The target is a YgiT-type zinc finger protein from Cupriavidus.

Target sequence: MSIARIHEGDRSKAICPDCGKVVGTTFVRRDVSVGDSRKRVAENILVAVCDACGEVVAIPSESTAAICEANRDV

Starting antibody Fv, with heavy (HC) and light (LC) chains each numbered sequentially: VH: EVQLQQSGPELVKPGASVKISCKASGYTSTSLSIHWVKQSHGKSLEWVGYTSNYLDLSGYNQKFKSKATLTLDNSSRTAYMELRSLTSEDSAVYYCVRVMGSSSGSVTFYWGQGTTLTVSS VL: DIKMTQSPSSMYASLGERVTITCKASQGISKFLSWFQQKPGKSPKTLIYRADNLADGVPSRFSGSGSGQDYSLTISSLEYEDMGIYYCLQYYSSPRTFGAGTKLELK

A model of the two together, with the target as the first chain:
């Protein structure tokens, strides 16, 4: 049994809302905050970014735990 | 035509706060992602951070995390950057930046006209 | 933070000359690099995105190339309106970081 994991540099396709079209995407590591713009930061998590503009277009499920942990101290 | 219109120049005293606006117009998309860039006189540009209504994301350069607060008002399509506890080192021109796709399939980067902030005692 | 080392810091060139400006990243950035131009008193204008794609409205005399850590901007035949300061920007990782700039002056 193998479990496919997402790695930095993996590629996919998604709709980029800023570019308004289907684009190639690359998984990279970013520091992000979700929801409130304050100091609750998920550090160094995998996200998919648009190959053209670099905007985050998707957050993979394996990054969800880091976001939940960052938000827990509300 | 797509435009990013920033609020006018500010002259403020040390210790005060300022809120710079960036209004996006000339497009029909509901998404709005705005980056902020600081340009100090005689220095390179520095990325401050961004806000986006897509996935409700934001991100900050650690250097600016305690200095800047970035917010977004979807109804007015306006991004805001608030800078607090101002010192003379905050004197700079601040730009907002947005990327949009065009109908030709290319990508266009839009820069606001810049907002000059002068912090003077 | 990824450091962007831009070369040269300034240069002189004649009209019609081929000009090349370089940026080196402190680590691989997978072509997440943009080039932009700034003239005195003006907002920056983005020229190139994703290392080698021309932005809308940018003259075809501009081109970008590179991969990994090493990137370049080329102006095939310099025109008078090309004078100004050129910057590179990496947007692979947070924080996004800029090169120190290259001032391009008429010889």
């Amino acid at each position: 049994m193998s479990i496919a994991r997402i790695h930095e540099g993996d590629r996919s396709k998604a709709i980029c809302p800023d570019c308004g079209k289907v684009v190639g995407t690359t998984f990279v590591r970013r520091d992000v905050s979700v929801g409130d713009s304050r100091k609750r930061v998920a550090e160094n998590i995998l996200v998919a970014v648009c190959d053209a503009c670099g905007e985050v277009v998707a957050i993979p499920s394996e990054s969800t735990a880091a976001i939940c942990e960052a938000n827990r101290d509300v | 035509e797509v435009q990013l219109q920033q609020s006018g120049p500010e002259l403020v005293k040390p210790g005060a706060s300022v809120k710079i606006s960036c209004k996006a117009s000339g497009y029909t998309s509901t998404s709005l992602s705005i980056h902020w860039v600081k340009q100090s006189h005689g220095k390179s540009l520095e990325w401050v951070g961004y806000t986006s209504n897509y996935l409700d994301l934001s991100g900050y350069n650690q250097k600016f995390k305690s200095k800047a607060t970035l917010t977004l008002d979807n109804s007015s399509r306006t991004a805001y950057m608030e800078l607090r506890s101002l010192t003379s080192e905050d004197s700079a021109v601040y730009y907002c930046v947005r990327v949009m796709g065009s109908s030709s399939g290319s990508v266009t980067f839009y820069w606001g006209q810049g907002t000059t902030l002068t912090v003077s005692s | 933070d990824i450091k962007m080392t831009q070369s040269p810091s300034s240069m002189y060139a004649s009209l019609g000359e081929r000009v090349t400006i370089t940026c080196k990243a402190s680590q691989g950035i997978s072509k997440f690099l943009s080039w932009f131009q700034q003239k005195p008193g003006k907002s920056p204008k983005t020229l190139i995105y994703r290392a080698d794609n021309l932005a809308d409205g940018v003259p075809s005399r501009f081109s970008g190339s590179g991969s990994g850590q090493d990137y370049s901007l080329t102006i095939s035949s310099l025109e008078y309106e090309d004078m100004g300061i050129y910057y590179c920007l990496q947007y692979y990782s947070s924080p996004r970081t800029f090169g120190a700039g290259t001032k391009l002056e008429l010889k």

All structures and binding effects here are model predictions, not experimental findings.

Round 1. LC Tyr91 packs against target Cys53 and Gly54 and hydrogen-bonds to Ala52 and, through its backbone, Arg30. Would alanine in its place be expected to raise or lower binding?

Result: Neither, most likely, so the starting design remains the running best. Alanine keeps only the Arg30 bond, but LC Phe32 and Arg96 pick up target Gly54, which may compensate.

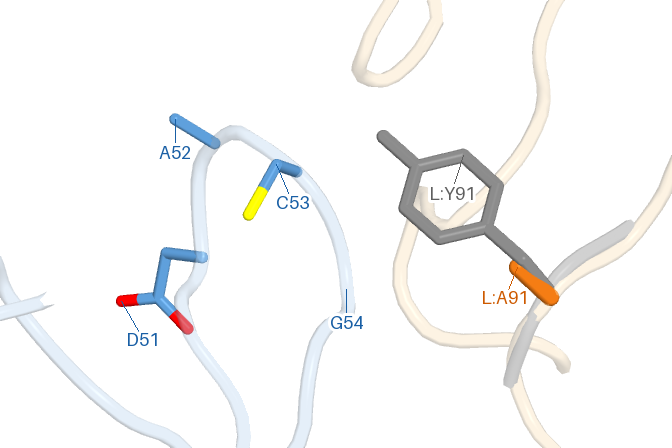
Alanine in place of LC Tyr91 near target Ala52, Cys53 and Gly54, with the old side chain gray, the new one orange and target residues blue. Only one of the repeated predictions is pictured each time, with dashes for its possible hydrogen bonds; the text counts only contacts that most of the models share.

Round 2. HC Ser58 pairs with target Ser33, backbone to backbone. True or false: alanine in its place strengthens predicted binding.

Result: False; it is essentially unchanged, and serine stays. The pairing survives, as expected for a bond that needs no side chain.

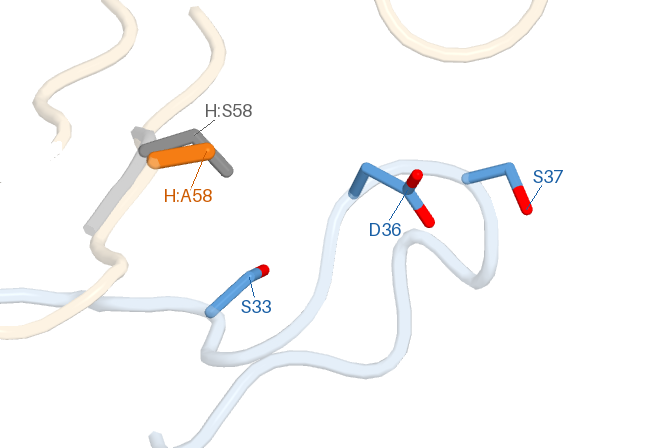
Alanine in place of HC Ser58, with target Ser33, Asp36 and Ser37.

Round 3. HC Leu32 only grazes target Asp18. Can I order phenylalanine in its place without a predicted loss of binding?

Result: Yes, binding should hold steady, though the change is not kept. The ring also just brushes Asp18, so its extra surface apparently finds little to grip.

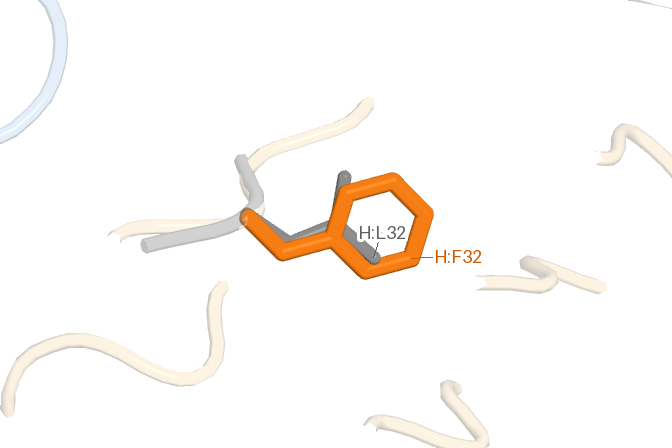
Phenylalanine in place of HC Leu32, with no target residue close enough to draw.

Round 4. Would isoleucine in place of HC Ser58, the backbone partner of target Ser33, be expected to raise or lower binding?

Result: Neither, most likely, and the running best stands. The pairing persists, and the branched hydrophobic side chain fits without adding a contact.

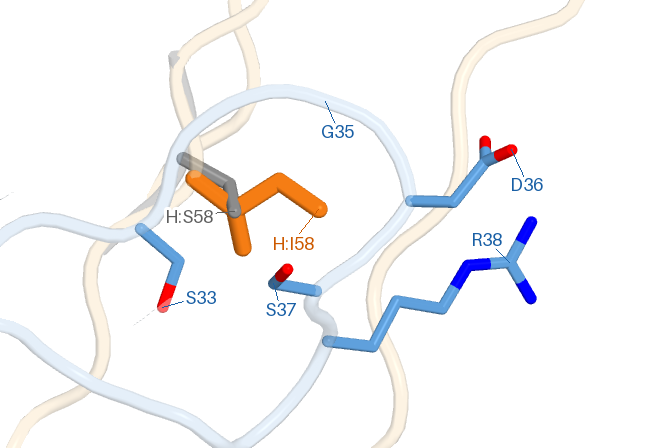
Isoleucine in place of HC Ser58, with target Ser33, Gly35 and Arg38.

Round 5. True or false: aspartate in place of HC Ser58, again opposite target Ser33, strengthens predicted binding.

Result: False; modelled binding weakens, and serine stays. Aspartate still bonds to Ser33 and rests against target Arg38, but HC Asp56 loses its backbone pairing with target Gly35, and LC Arg96 its salt bridge to Glu55. Since alanine and isoleucine are tolerated, the negative charge may be responsible, perhaps because target Asp36 lies nearby.

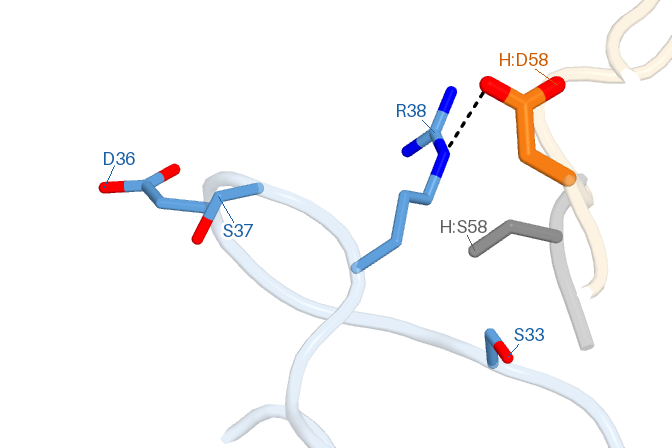
Aspartate in place of HC Ser58, with target Ser33, Asp36 and Arg38.

Round 6. LC Phe32 lies against target Thr26, Val49 and Asp51. Can I order histidine in its place without a predicted loss of binding?

Result: Yes, predicted binding improves, and this becomes the running best. Histidine gives up Thr26 and Val49 but both packs against Asp51 and hydrogen-bonds to it. A polar ring probably suits that carboxylate better, enough to outweigh losses that include the salt bridge from LC Arg50 to Asp51.

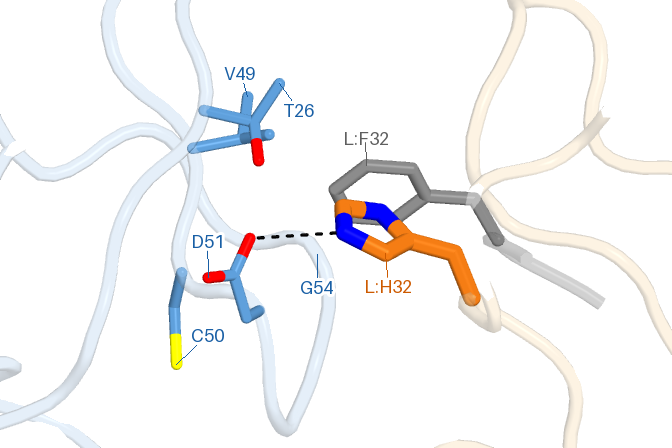
Histidine in place of LC Phe32, with target Thr26, Val49 and Asp51.

Round 7. With LC His32 carried forward, would threonine in place of HC Ser58, still paired with target Ser33, be expected to raise or lower binding?

Result: Neither, most likely, so it is set aside. The backbone pairing holds, as with the other uncharged replacements.

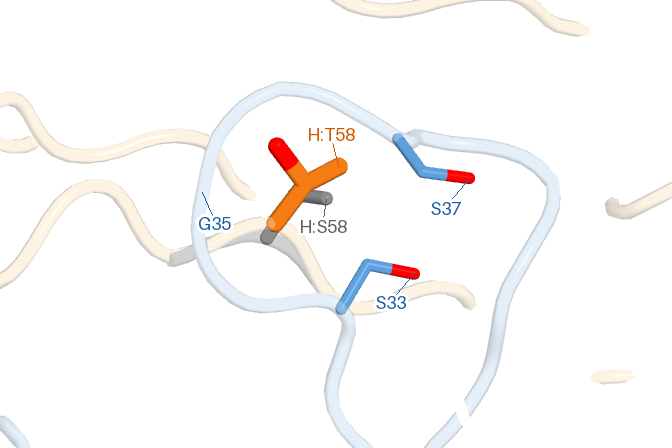
Threonine in place of HC Ser58, with target Ser33, Gly35 and Ser37.

Round 8. HC Ser103, in the third heavy-chain loop, has no lasting contact with the target. True or false: tryptophan in its place strengthens predicted binding.

Result: False; modelled binding gets weaker, and the change is dropped. Tryptophan finds no steady partner either, so the contacts do not explain the decline. Its bulk may disturb a loop rich in small residues.

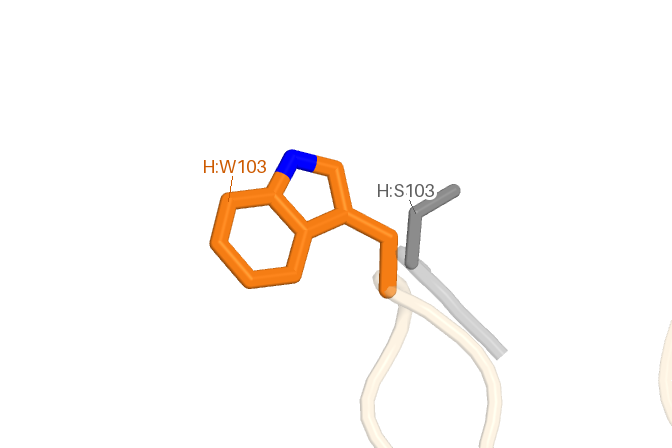
Tryptophan in place of HC Ser103, with no target residue close enough to draw.

Round 9. HC Met100 lightly brushes target Asp18 and Cys19. Can I order tryptophan in its place without a predicted loss of binding?

Result: Yes, binding should hold steady, and methionine stays. Tryptophan only skims Asp18, suggesting that this side chain contributes little to the interface.

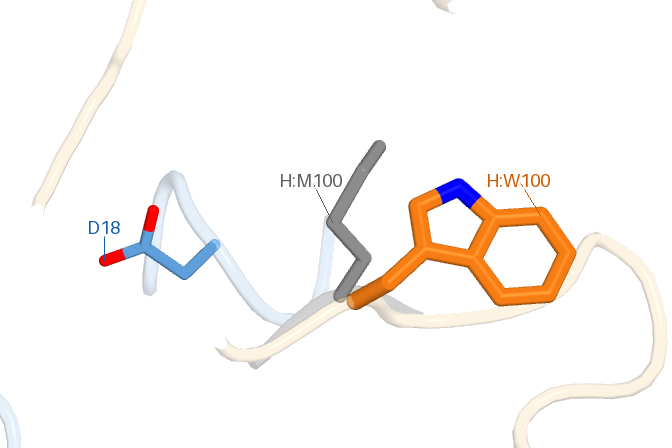
Tryptophan in place of HC Met100, with target Asp18.

Round 10. HC Ser58 pairs with target Ser33, while HC Ser103 has no steady partner. Would threonine in place of Ser58 plus tryptophan in place of Ser103 be expected to raise or lower binding?

Result: Lower it, most likely, and neither is kept. Threonine preserves the pairing, and tryptophan again finds nothing to hold. Rounds 7 and 8 point to tryptophan as the cause.

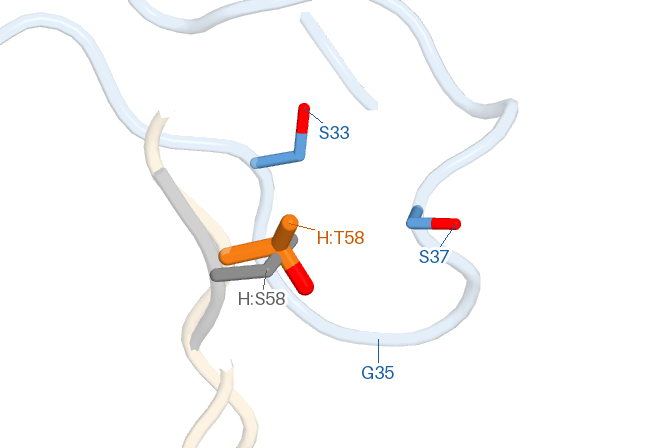
Threonine in place of HC Ser58, with target Ser33, Gly35 and Ser37.

Round 11. HC Asp56 pairs with the backbone of target Gly35, and HC Leu57 nestles against Val32, Val56 and Ile59. True or false: leucine in place of Asp56 plus tryptophan in place of Leu57 strengthens predicted binding.

Result: False; modelled binding falls sharply, and both are discarded. The complex cannot be placed reliably, so there are no new contacts to interpret. Tryptophan may crowd the hydrophobic patch, or the lost aspartate may matter, but this round cannot separate the two.

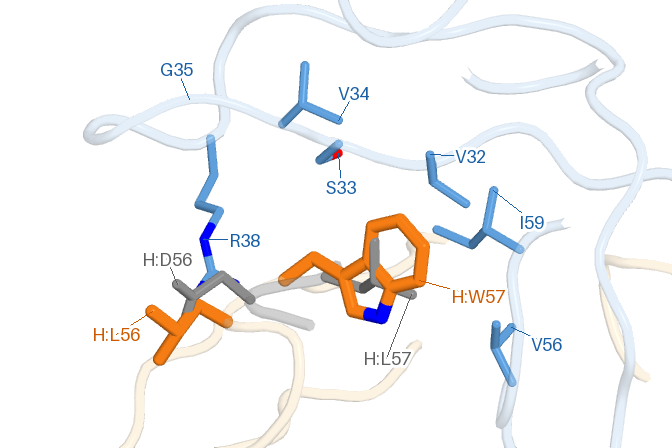
Leucine in place of HC Asp56 and tryptophan in place of HC Leu57, with target Val32, Gly35, Val56 and Ile59.

Round 12. LC Tyr92 covers target Val28 and bonds through its backbone to Arg30. Can I order valine in its place without a predicted loss of binding?

Result: No, binding likely drops, so tyrosine stays. The backbone bond remains but the Val28 packing disappears, probably because valine is too short to reach.

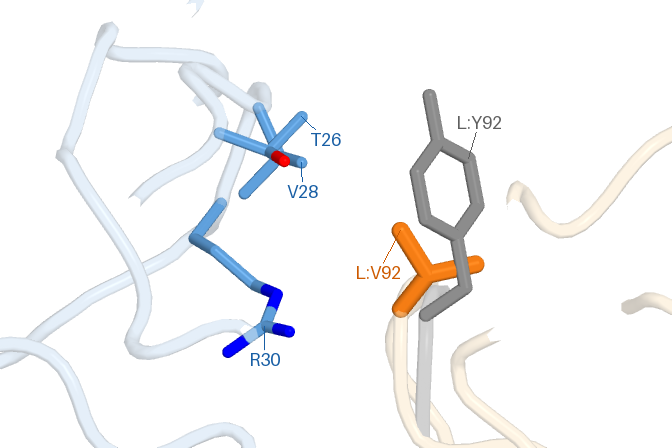
Valine in place of LC Tyr92, with target Thr26, Val28 and Arg30.

Round 13. HC Val99 sits against target Cys53. Would serine in its place be expected to raise or lower binding?

Result: Raise it, most likely, and serine joins LC His32 in the running best. It still touches Cys53, while HC Ser29 gains a hydrogen bond to the backbone of target Pro17 and HC Ser33 loses one to Glu55. That trade does not clearly explain the gain, though a small polar residue may sit more comfortably near the target's acidic Asp18 and Glu55.

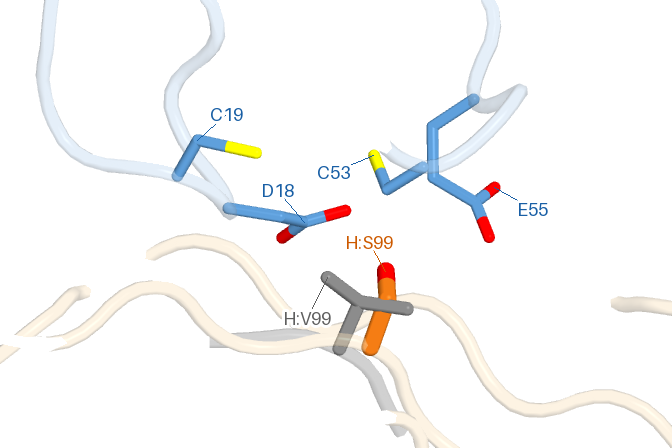
Serine in place of HC Val99, with target Asp18, Cys53 and Glu55.

Round 14. In the running best, HC Leu57 rests on target Val56. True or false: tyrosine in its place strengthens predicted binding.

Result: False; modelled binding is much weaker, and the change is dropped. Tyrosine leaves Val56 for Val32 and Ile59, and its backbone bonds to target Arg38. HC Asp56 trades its Gly35 pairing for a salt bridge to Arg38. Despite the new bonds, the ring may be too large for this patch, which would also fit round 11.

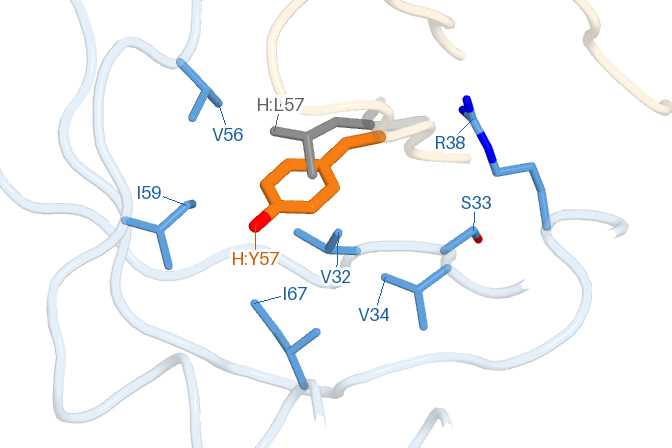
Tyrosine in place of HC Leu57, with target Val32, Arg38, Val56 and Ile59.

Round 15. HC Leu57 rests on target Val56, and LC Ser94 just grazes Arg30. Can I order isoleucine in place of Leu57 plus glutamate in place of Ser94 without a predicted loss of binding?

Result: Yes, predicted binding improves, and both enter the running best. Isoleucine keeps Val56, adds Val32 and bonds through its backbone to target Arg38, while glutamate forms a salt bridge with Arg30. HC Asp56 again switches from Gly35 to Arg38, so that switch alone cannot explain either this outcome or the last. Aliphatic fit and charge pairing are both plausible causes, but neither change is tested alone.

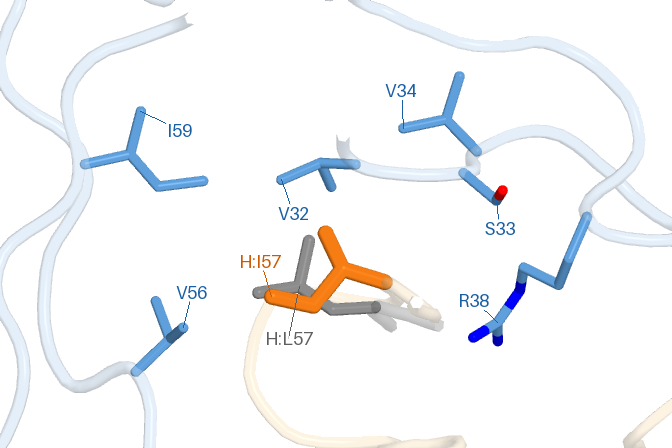
Isoleucine in place of HC Leu57, with target Val32, Arg38 and Val56.

The best design overall carries HC Ile57 and Ser99 with LC His32 and Glu94. It has a confidently modelled interface and is predicted to bind far better than the start.

Its sequence: VH: EVQLQQSGPELVKPGASVKISCKASGYTSTSLSIHWVKQSHGKSLEWVGYTSNYLDISGYNQKFKSKATLTLDNSSRTAYMELRSLTSEDSAVYYCVRSMGSSSGSVTFYWGQGTTLTVSS VL: DIKMTQSPSSMYASLGERVTITCKASQGISKHLSWFQQKPGKSPKTLIYRADNLADGVPSRFSGSGSGQDYSLTISSLEYEDMGIYYCLQYYSEPRTFGAGTKLELK

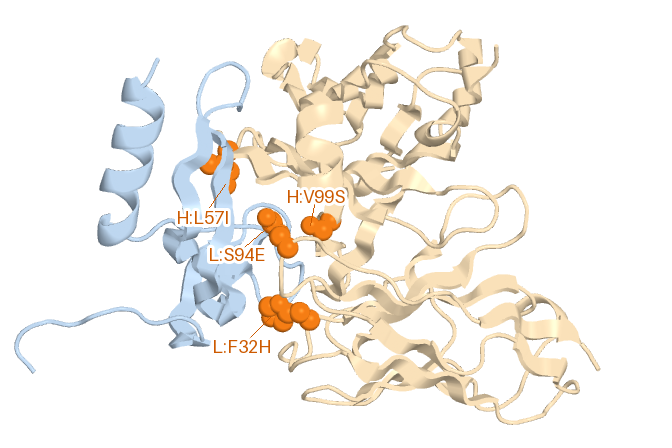
The whole final complex, with the target pale blue, the binder pale orange and the side chains that differ from the start as orange spheres.

The predictions favor a binder that meets this target's charges with complementary partners: a hydrogen-bonding ring at LC 32 for Asp51 and, less certainly, glutamate at LC 94 for Arg30. The best model also pairs HC Asp56 with target Arg38 and LC Arg96 with Glu55. For packing, the predictions favor an aliphatic side chain at HC 57 against Val32 and Val56, tyrosine at LC 92 over Val28, and a small polar residue at HC 99 beside Cys53. HC Tyr54, never varied, covers target Pro17 and Val57 in both the starting and final models.

HC 58 works mainly through its backbone and accepts each uncharged residue tried, while extra bulk at HC 32 or 100 brings no predicted gain. The predictions argue against large aromatic rings at HC 57, aspartate at HC 58, tryptophan at HC 103 and shortening LC Tyr92 to valine.